Tuning an antibody Fv against a betaproteobacterial glutathione peroxidase

The surface that this antibody covers is a patch of strands and loops on a target identified as glutathione peroxidase from Betaproteobacteria, possibly a single domain of it. Nonpolar side chains lie among arginines, lysines and a few aspartates. All structures and outcomes described here are computed predictions, and no binding has been measured.

Target sequence: MTDTPARPEMPDRLSTDPRSPHHVRAIFEHDIGIRFNGKDRGDVAEYCISEGWIRVPAGKTVDRKGQPLLIKLKGTVEAYYR

Starting Fv: VH: QVQLQESGPGLVKPSETLSLTCTVSGGSKSSDAYWWGWIRQPPGKGLEWIGSINEDGDTYYNPSLKSRVTISVDTSKNQFSLKMNSMTAADTAVYYCARMTFFFRPDGTPIDGPAVEYWGQGTLVTVSS VL: QSALTQPPSVSGAPGQRVAISCTGSSANNIGGYTVHWYQQLPRTAPKLLIYGNSNRPSGVPDRFSGSQSGTSASLVITGLQPEDEADYFCQSSGGSGAALVFGTGTKVTVL

Predicted structure:
Amino acid sequence: MTDTPARPEMPDRLSTDPRSPHHVRAIFEHDIGIRFNGKDRGDVAEYCISEGWIRVPAGKTVDRKGQPLLIKLKGTVEAYYR
Amino acid sequence: QVQLQESGPGLVKPSETLSLTCTVSGGSKSSDAYWWGWIRQPPGKGLEWIGSINEDGDTYYNPSLKSRVTISVDTSKNQFSLKMNSMTAADTAVYYCARMTFFFRPDGTPIDGPAVEYWGQGTLVTVSS
Amino acid sequence: QSALTQPPSVSGAPGQRVAISCTGSSANNIGGYTVHWYQQLPRTAPKLLIYGNSNRPSGVPDRFSGSQSGTSASLVITGLQPEDEADYFCQSSGGSGAALVFGTGTKVTVL
Repeated sequence: MTDTPARPEMPDRLSTDPRSPHHVRAIFEHDIGIRFNGKDRGDVAEYCISEGWIRVPAGKTVDRKGQPLLIKLKGTVEAYYR
Repeated sequence: QVQLQESGPGLVKPSETLSLTCTVSGGSKSSDAYWWGWIRQPPGKGLEWIGSINEDGDTYYNPSLKSRVTISVDTSKNQFSLKMNSMTAADTAVYYCARMTFFFRPDGTPIDGPAVEYWGQGTLVTVSS
Repeated sequence: QSALTQPPSVSGAPGQRVAISCTGSSANNIGGYTVHWYQQLPRTAPKLLIYGNSNRPSGVPDRFSGSQSGTSASLVITGLQPEDEADYFCQSSGGSGAALVFGTGTKVTVL
């Protein structure tokens, strides 16, 4: 029987990109939710609570490297475990 | 209401660099996503996107112009600028600065691709010796 | 990036209906991408007329409507007025996201 480690506190900034210094793999082992301006969103690629923004894909558009184009939305961010 | 005004020389010699500035006035801060950019229109012809810059300073350029174009922003002056090297007669056009807006669907997701919500008046740039 | 194809001109009498098509050139089509429309009155800057395929900004009369179906988009003007005589451009993203791709333009003439 393996011990279940305590869940890490949700960080101030978190990215889904494994190459980002803000990627925390342990967080993604859990079911997490992001709420932006009071509404849950499933499309958040990165957030920052203290600076008050999220990055989300702009539909099917891609950036200059062919990866999903991310746009920054400013507002109130809450991150939580479900 | 957002207003955009181009400024810069109306005449540029061949092989020289075009430098234009767009001054942004009006409007209120918003959660909407805005990019800034430049579009040109040769006399009597269609519209050509030159490039865009976002608030993080990331730039996106028309591939056919990329080697000659630099777009930058100066937030302290509410300005953004265009530099285009190696001008030729084919670059004679009206140059517009623009604000691109990512509009949202009712469910709060962005519409694919931005629209040009605001256009400057345009400034004619003639390339002639 | 290839321009989007529009008819060079269309014409109608006052009160009539005109339609302007906008189609992708080949692999760089409209399918899956949003189309916006601009009106350019003579000797003026373009202005946004329709965004998100079919939405009218405030101040645009409801006689202007947009739609998209498959690989083409359409702008329809009903109740054609003399002041509608202008150039009309469609625009979408070119497959690499940040690129703005304009249509070839359509001159609307009111007879």

Residues are numbered sequentially along each chain, without an antibody numbering scheme, and binder residues are marked VH or VL. At the start, VH makes the main contacts. VH W35, F102, F104 and P110 cover nonpolar target residues, including V56, L69, I71 and L73, while VH E55 and D56 pair with target R55, K72 and K74. Each candidate is made from the best design so far, called the baseline, and compared with it.

The first candidate, VH E55D, shortens a CDR-H2 glutamate that forms a salt bridge with target K74. Predicted affinity is about the same, and the baseline stands. The aspartate makes no steady contact, which suggests that this bridge contributes little.

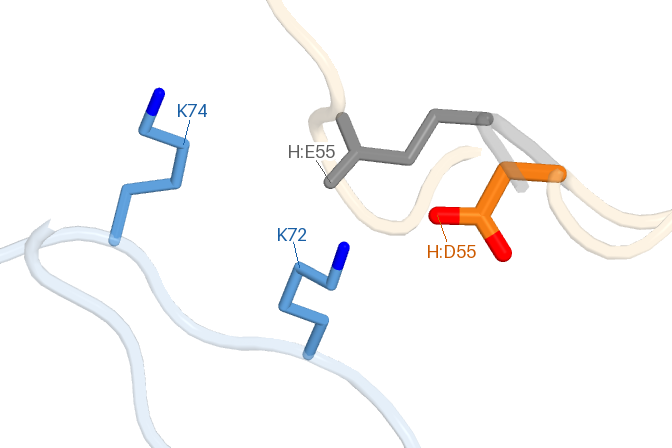
VH E55D beside target K72 and K74, with the old side chain gray, the new one orange and target residues blue. Only one of the repeated predictions is pictured each time, with dashes for its possible hydrogen bonds; a bond that most other predictions lack is treated as absent in the text.

VH D112P replaces a CDR-H3 aspartate that rests on target G59 and hydrogen-bonds to the backbone of K60. The change is predicted to strengthen binding and enters the baseline. Proline keeps the G59 contact but loses the hydrogen bond, and VH A33 leaves target I71. The contacts do not explain the gain, though proline may stiffen the loop.

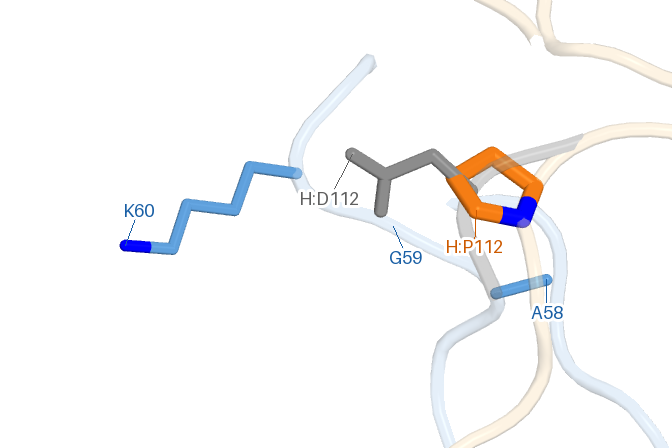
VH D112P with target A58, G59 and K60.

The next candidate combines VH D32S, at a position without steady contact, and VL A98Q, at one that grazes target L69. It is strongly disfavored by the calculation. No reliable bound arrangement emerges, and this pair alone cannot show which change is responsible.

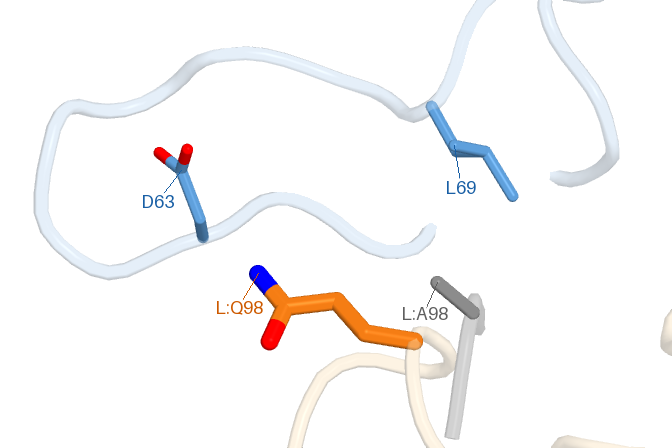
VL A98Q overlaid on the earlier pose, near target D63 and L69.

VH T109H alters a CDR-H3 threonine in light contact with target R41 and D43. Predicted binding is essentially unchanged, so threonine stays. Histidine hydrogen-bonds to both residues and lies against D43, but these bonds may only repay the cost of displacing water.

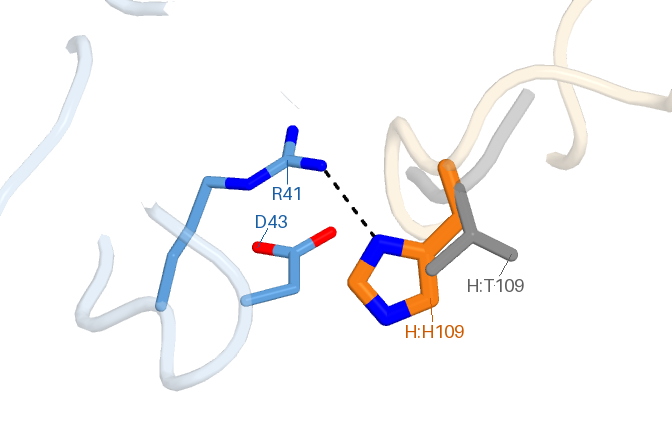
VH T109H with target R41 and D43.

VH D32S now appears alone, replacing the CDR-H1 aspartate that has no steady partner. It is level with the baseline by the score and is not retained, although serine hydrogen-bonds to the backbone of target K72, L73 and K74. Its neutrality points to VL A98Q, alone or in combination, as the source of the earlier loss.

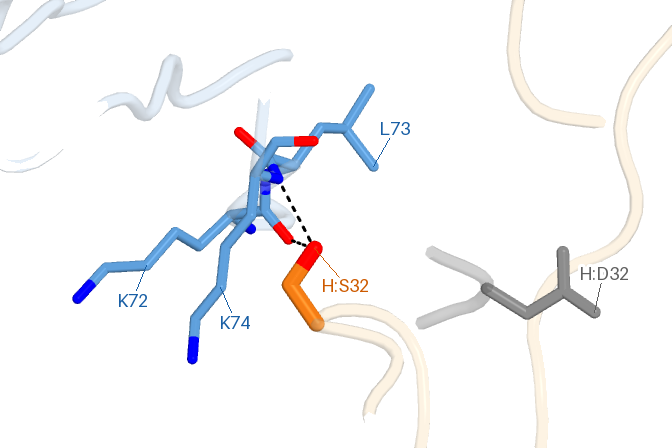
VH D32S near target K72, L73 and K74, with the old binder overlaid on the new pose.

VH T109A trims the threonine near target R41 and D43, while VL G97I enlarges a glycine that brushes target L69. Predicted affinity is much lower, and the complex cannot be placed with confidence. A branched side chain may crowd CDR-L3, but neither change is tested separately.

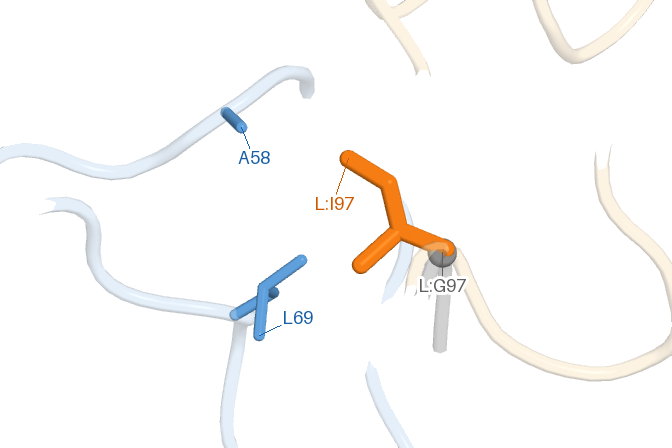
VL G97I overlaid on the earlier pose, near target A58 and L69.

Another pair, VH P112L and VL G95Q, replaces the proline on target G59 and a glycine at the edge of target T61. This candidate is predicted to bind far worse. Its binding geometry is uncertain; exchanging proline and glycine could disturb the shape of either loop.

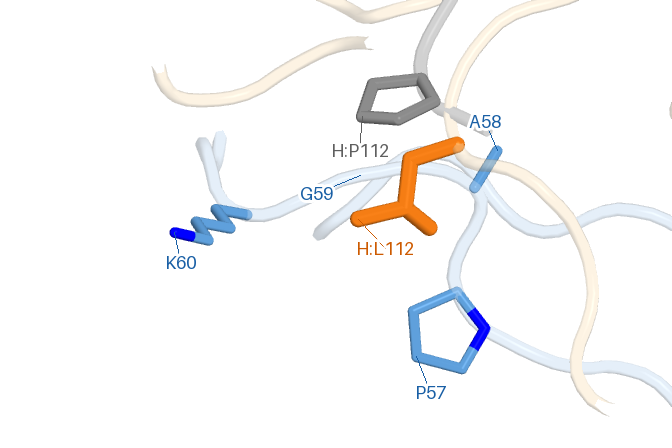
VH P112L with target P57, A58, G59 and K60.

VH T109E puts an acid where threonine lightly meets target R41 and D43. It is predicted to weaken binding. Glutamate forms a salt bridge with R41 but also approaches the negative D43. Elsewhere, VH D107 gains a backbone hydrogen bond to target K39, while VH E55 loses target K74 and VH P110 loses target V56. Since histidine is tolerated here, charge repulsion and the accompanying shifts are likelier causes than size.

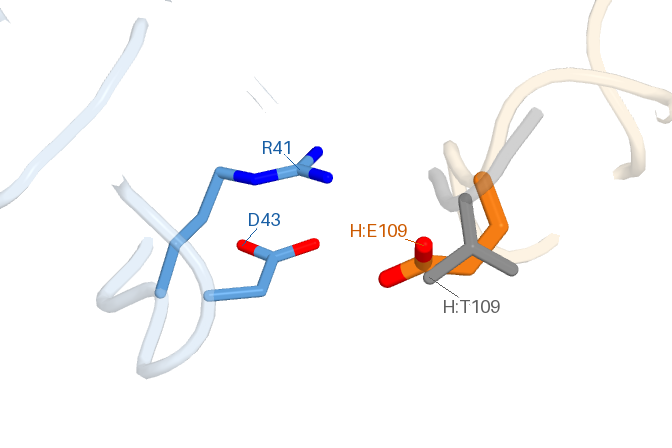
VH T109E with target R41 and D43.

VH P110F exchanges a CDR-H3 proline seated on target V56 and A58 for an aromatic residue. The candidate is far inferior by the score, with no dependable model of the complex. Phenylalanine may be too large, or the loop may need proline's constrained backbone.

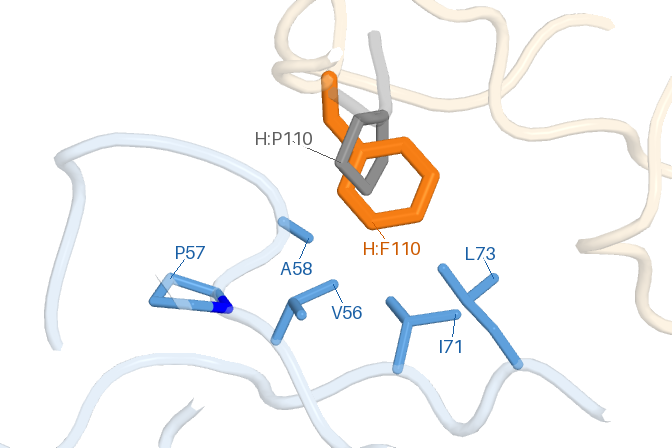
VH P110F among target V56, P57, A58, I71 and L73.

In CDR-L1, VL G32R adds a long side chain where glycine only skims target T61. The calculation shows no clear preference, and the baseline is kept. Arginine rests against T61, a contact that is perhaps too peripheral to matter.

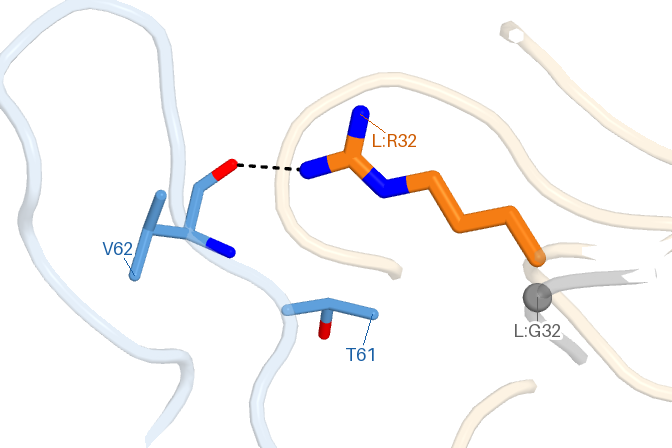
VL G32R with target T61 and V62.

VH P110D places a small acid at the proline that covers target V56 and A58. Predicted affinity falls sharply, and no trustworthy pose is found. Bulk cannot readily explain both this result and the phenylalanine one, so proline's shape and nonpolar fit probably matter.

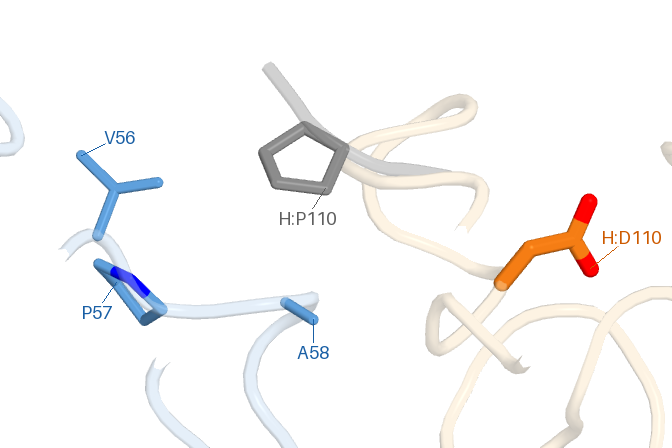
VH P110D overlaid on the earlier pose, near target V56, P57 and A58.

VH F104L reduces a CDR-H3 side chain that lies against target L73. The change is favored by the calculation and is carried forward. Leucine makes only glancing contact with L73, so added packing does not account for the gain. The smaller residue may let the loop settle more easily.

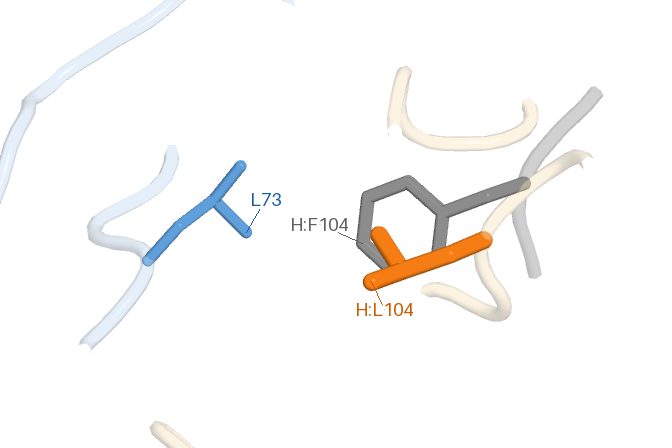
VH F104L with target L73.

VL S96T adds a methyl group to a CDR-L3 serine touching target D63. Predicted affinity hardly moves, and serine stays. Threonine keeps that contact and VH A33 regains target I71, apparently to little effect.

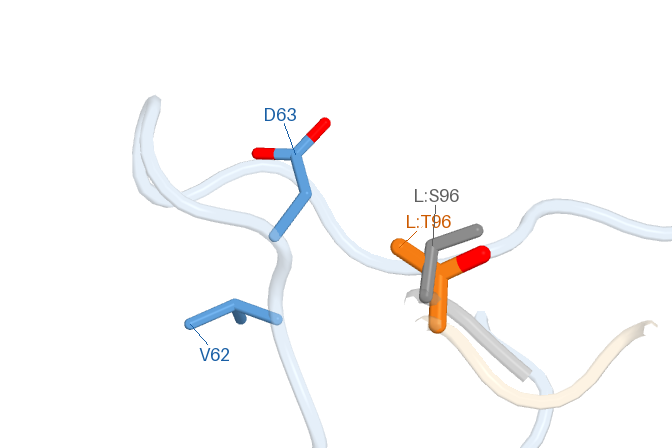
VL S96T with target V62 and D63.

VH F102D substitutes an acid for the CDR-H3 ring that spans target A58, L69 and I71. It is predicted to weaken binding greatly, leaving no credible bound structure. The likely reason is that it removes hydrophobic packing and sets a charge against a surface that cannot compensate for its lost water.

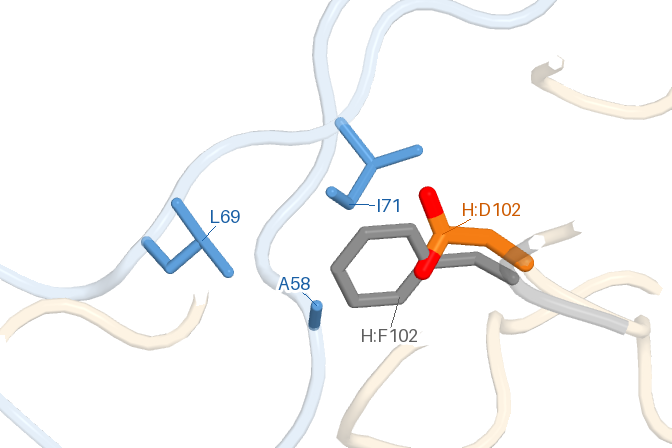
VH F102D with target A58, L69 and I71.

VH A33Y enlarges a CDR-H1 alanine that just reaches target K72. The candidate is comparable to the baseline by the score and is set aside. Tyrosine lies along target K72 and K74, but VH E55 loses its bridge to K74 and VH Y60 leaves target L69. Gains and losses plausibly cancel.

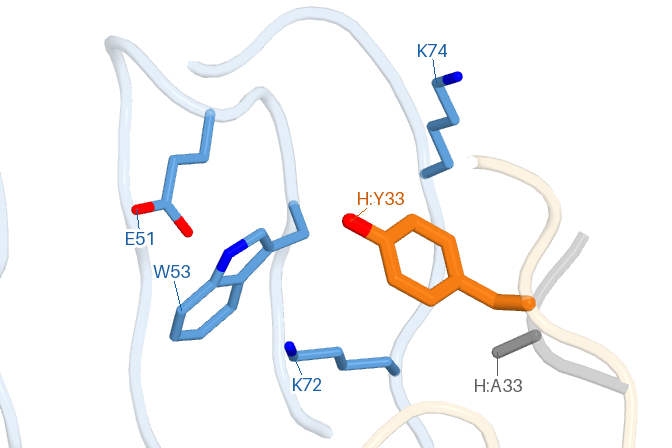
VH A33Y with target E51, W53, K72 and K74.

VH P112S and VL G97K together replace the proline on target G59 and the glycine that brushes target L69. This candidate is predicted to bind better and becomes the baseline. Serine makes a backbone hydrogen bond with target T61, while lysine lightly contacts target V62, D63 and R64. VH T59 gains a backbone hydrogen bond to R64, VH Y60 moves from L69 to D63 and R64, and VL S96 loses D63. A better fit to this target loop may explain the gain, which cannot be assigned to either change alone.

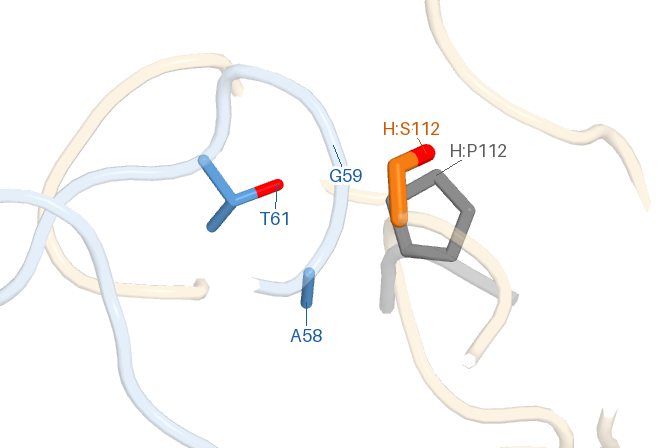
VH P112S with target A58, G59 and T61.

VL Y33L and VL A98R alter two residues with faint contacts, the tyrosine to target K60 and T61 and the alanine to target T61, V62 and L69. The pair is heavily disfavored by the calculation. Leucine has no steady partner, and arginine lies on L69. VH W35 loses target I71, VH T59 loses its bond to target R64, and VH Y60 loses target D63. As with VL A98Q, a longer side chain may crowd the interface, although neither replacement of this alanine is tested alone.

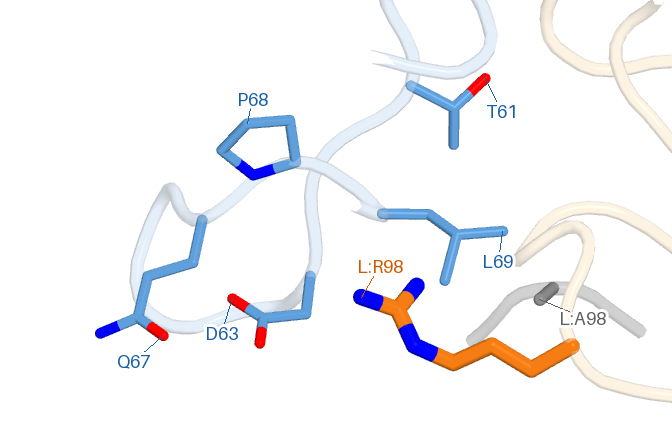
VL A98R with target T61, D63, Q67, P68 and L69.

VH P110F is tried on the updated baseline, where proline contacts target V56, A58 and I71. It is again predicted to bind much worse, without a reliable pose. The apparent need for proline survives the neighboring changes in CDR-H3.

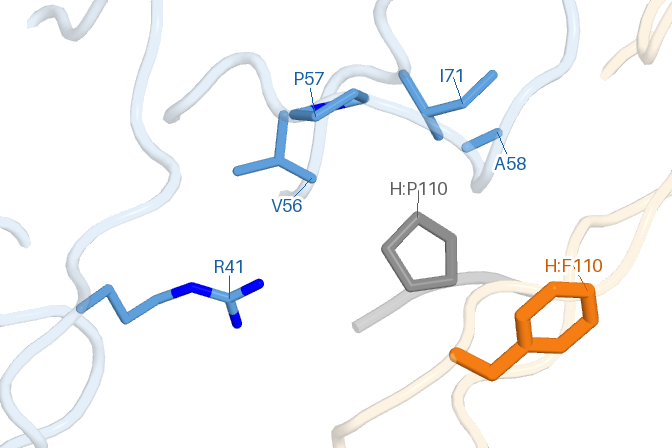
VH P110F overlaid on the earlier pose, near target R41, V56, P57, A58 and I71.

The best design overall carries VH F104L, VH D112S (reached by way of proline) and VL G97K. It is far superior to the start by the score, and its interface is predicted with confidence.

Final Fv: VH: QVQLQESGPGLVKPSETLSLTCTVSGGSKSSDAYWWGWIRQPPGKGLEWIGSINEDGDTYYNPSLKSRVTISVDTSKNQFSLKMNSMTAADTAVYYCARMTFFLRPDGTPISGPAVEYWGQGTLVTVSS VL: QSALTQPPSVSGAPGQRVAISCTGSSANNIGGYTVHWYQQLPRTAPKLLIYGNSNRPSGVPDRFSGSQSGTSASLVITGLQPEDEADYFCQSSGGSKAALVFGTGTKVTVL

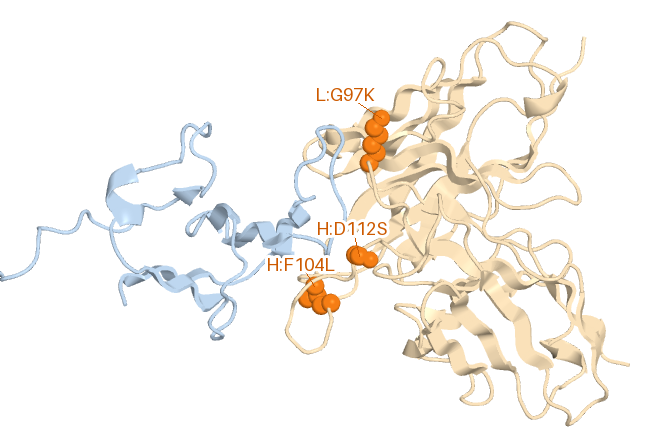
The final complex, with the target pale blue, the binder pale orange and side chains that differ from the start as orange spheres.

For this target, the predictions favor a nonpolar center with polar partners around it. VH F102 and P110, joined by VH W35, cover target V56, A58, L69 and I71, and the results support keeping a hydrophobic ring at VH 102 and proline at VH 110. The acids VH E55, D56 and D58 pair with target R55, R64, K72 and K74, although only E55 is varied and it tolerates shortening. VH T59 and Y60 hold the target loop at D63 and R64. Leucine is preferred to phenylalanine at VH 104, and serine at VH 112 is favored in company with lysine at VL 97.

The predictions argue against acids at VH 102, 109 and 110, against phenylalanine at VH 110 and, less certainly, against long side chains at VL 98. Extra contacts at the rim bring little predicted benefit by themselves, so the favored course is to preserve the nonpolar center and adjust the loops around it.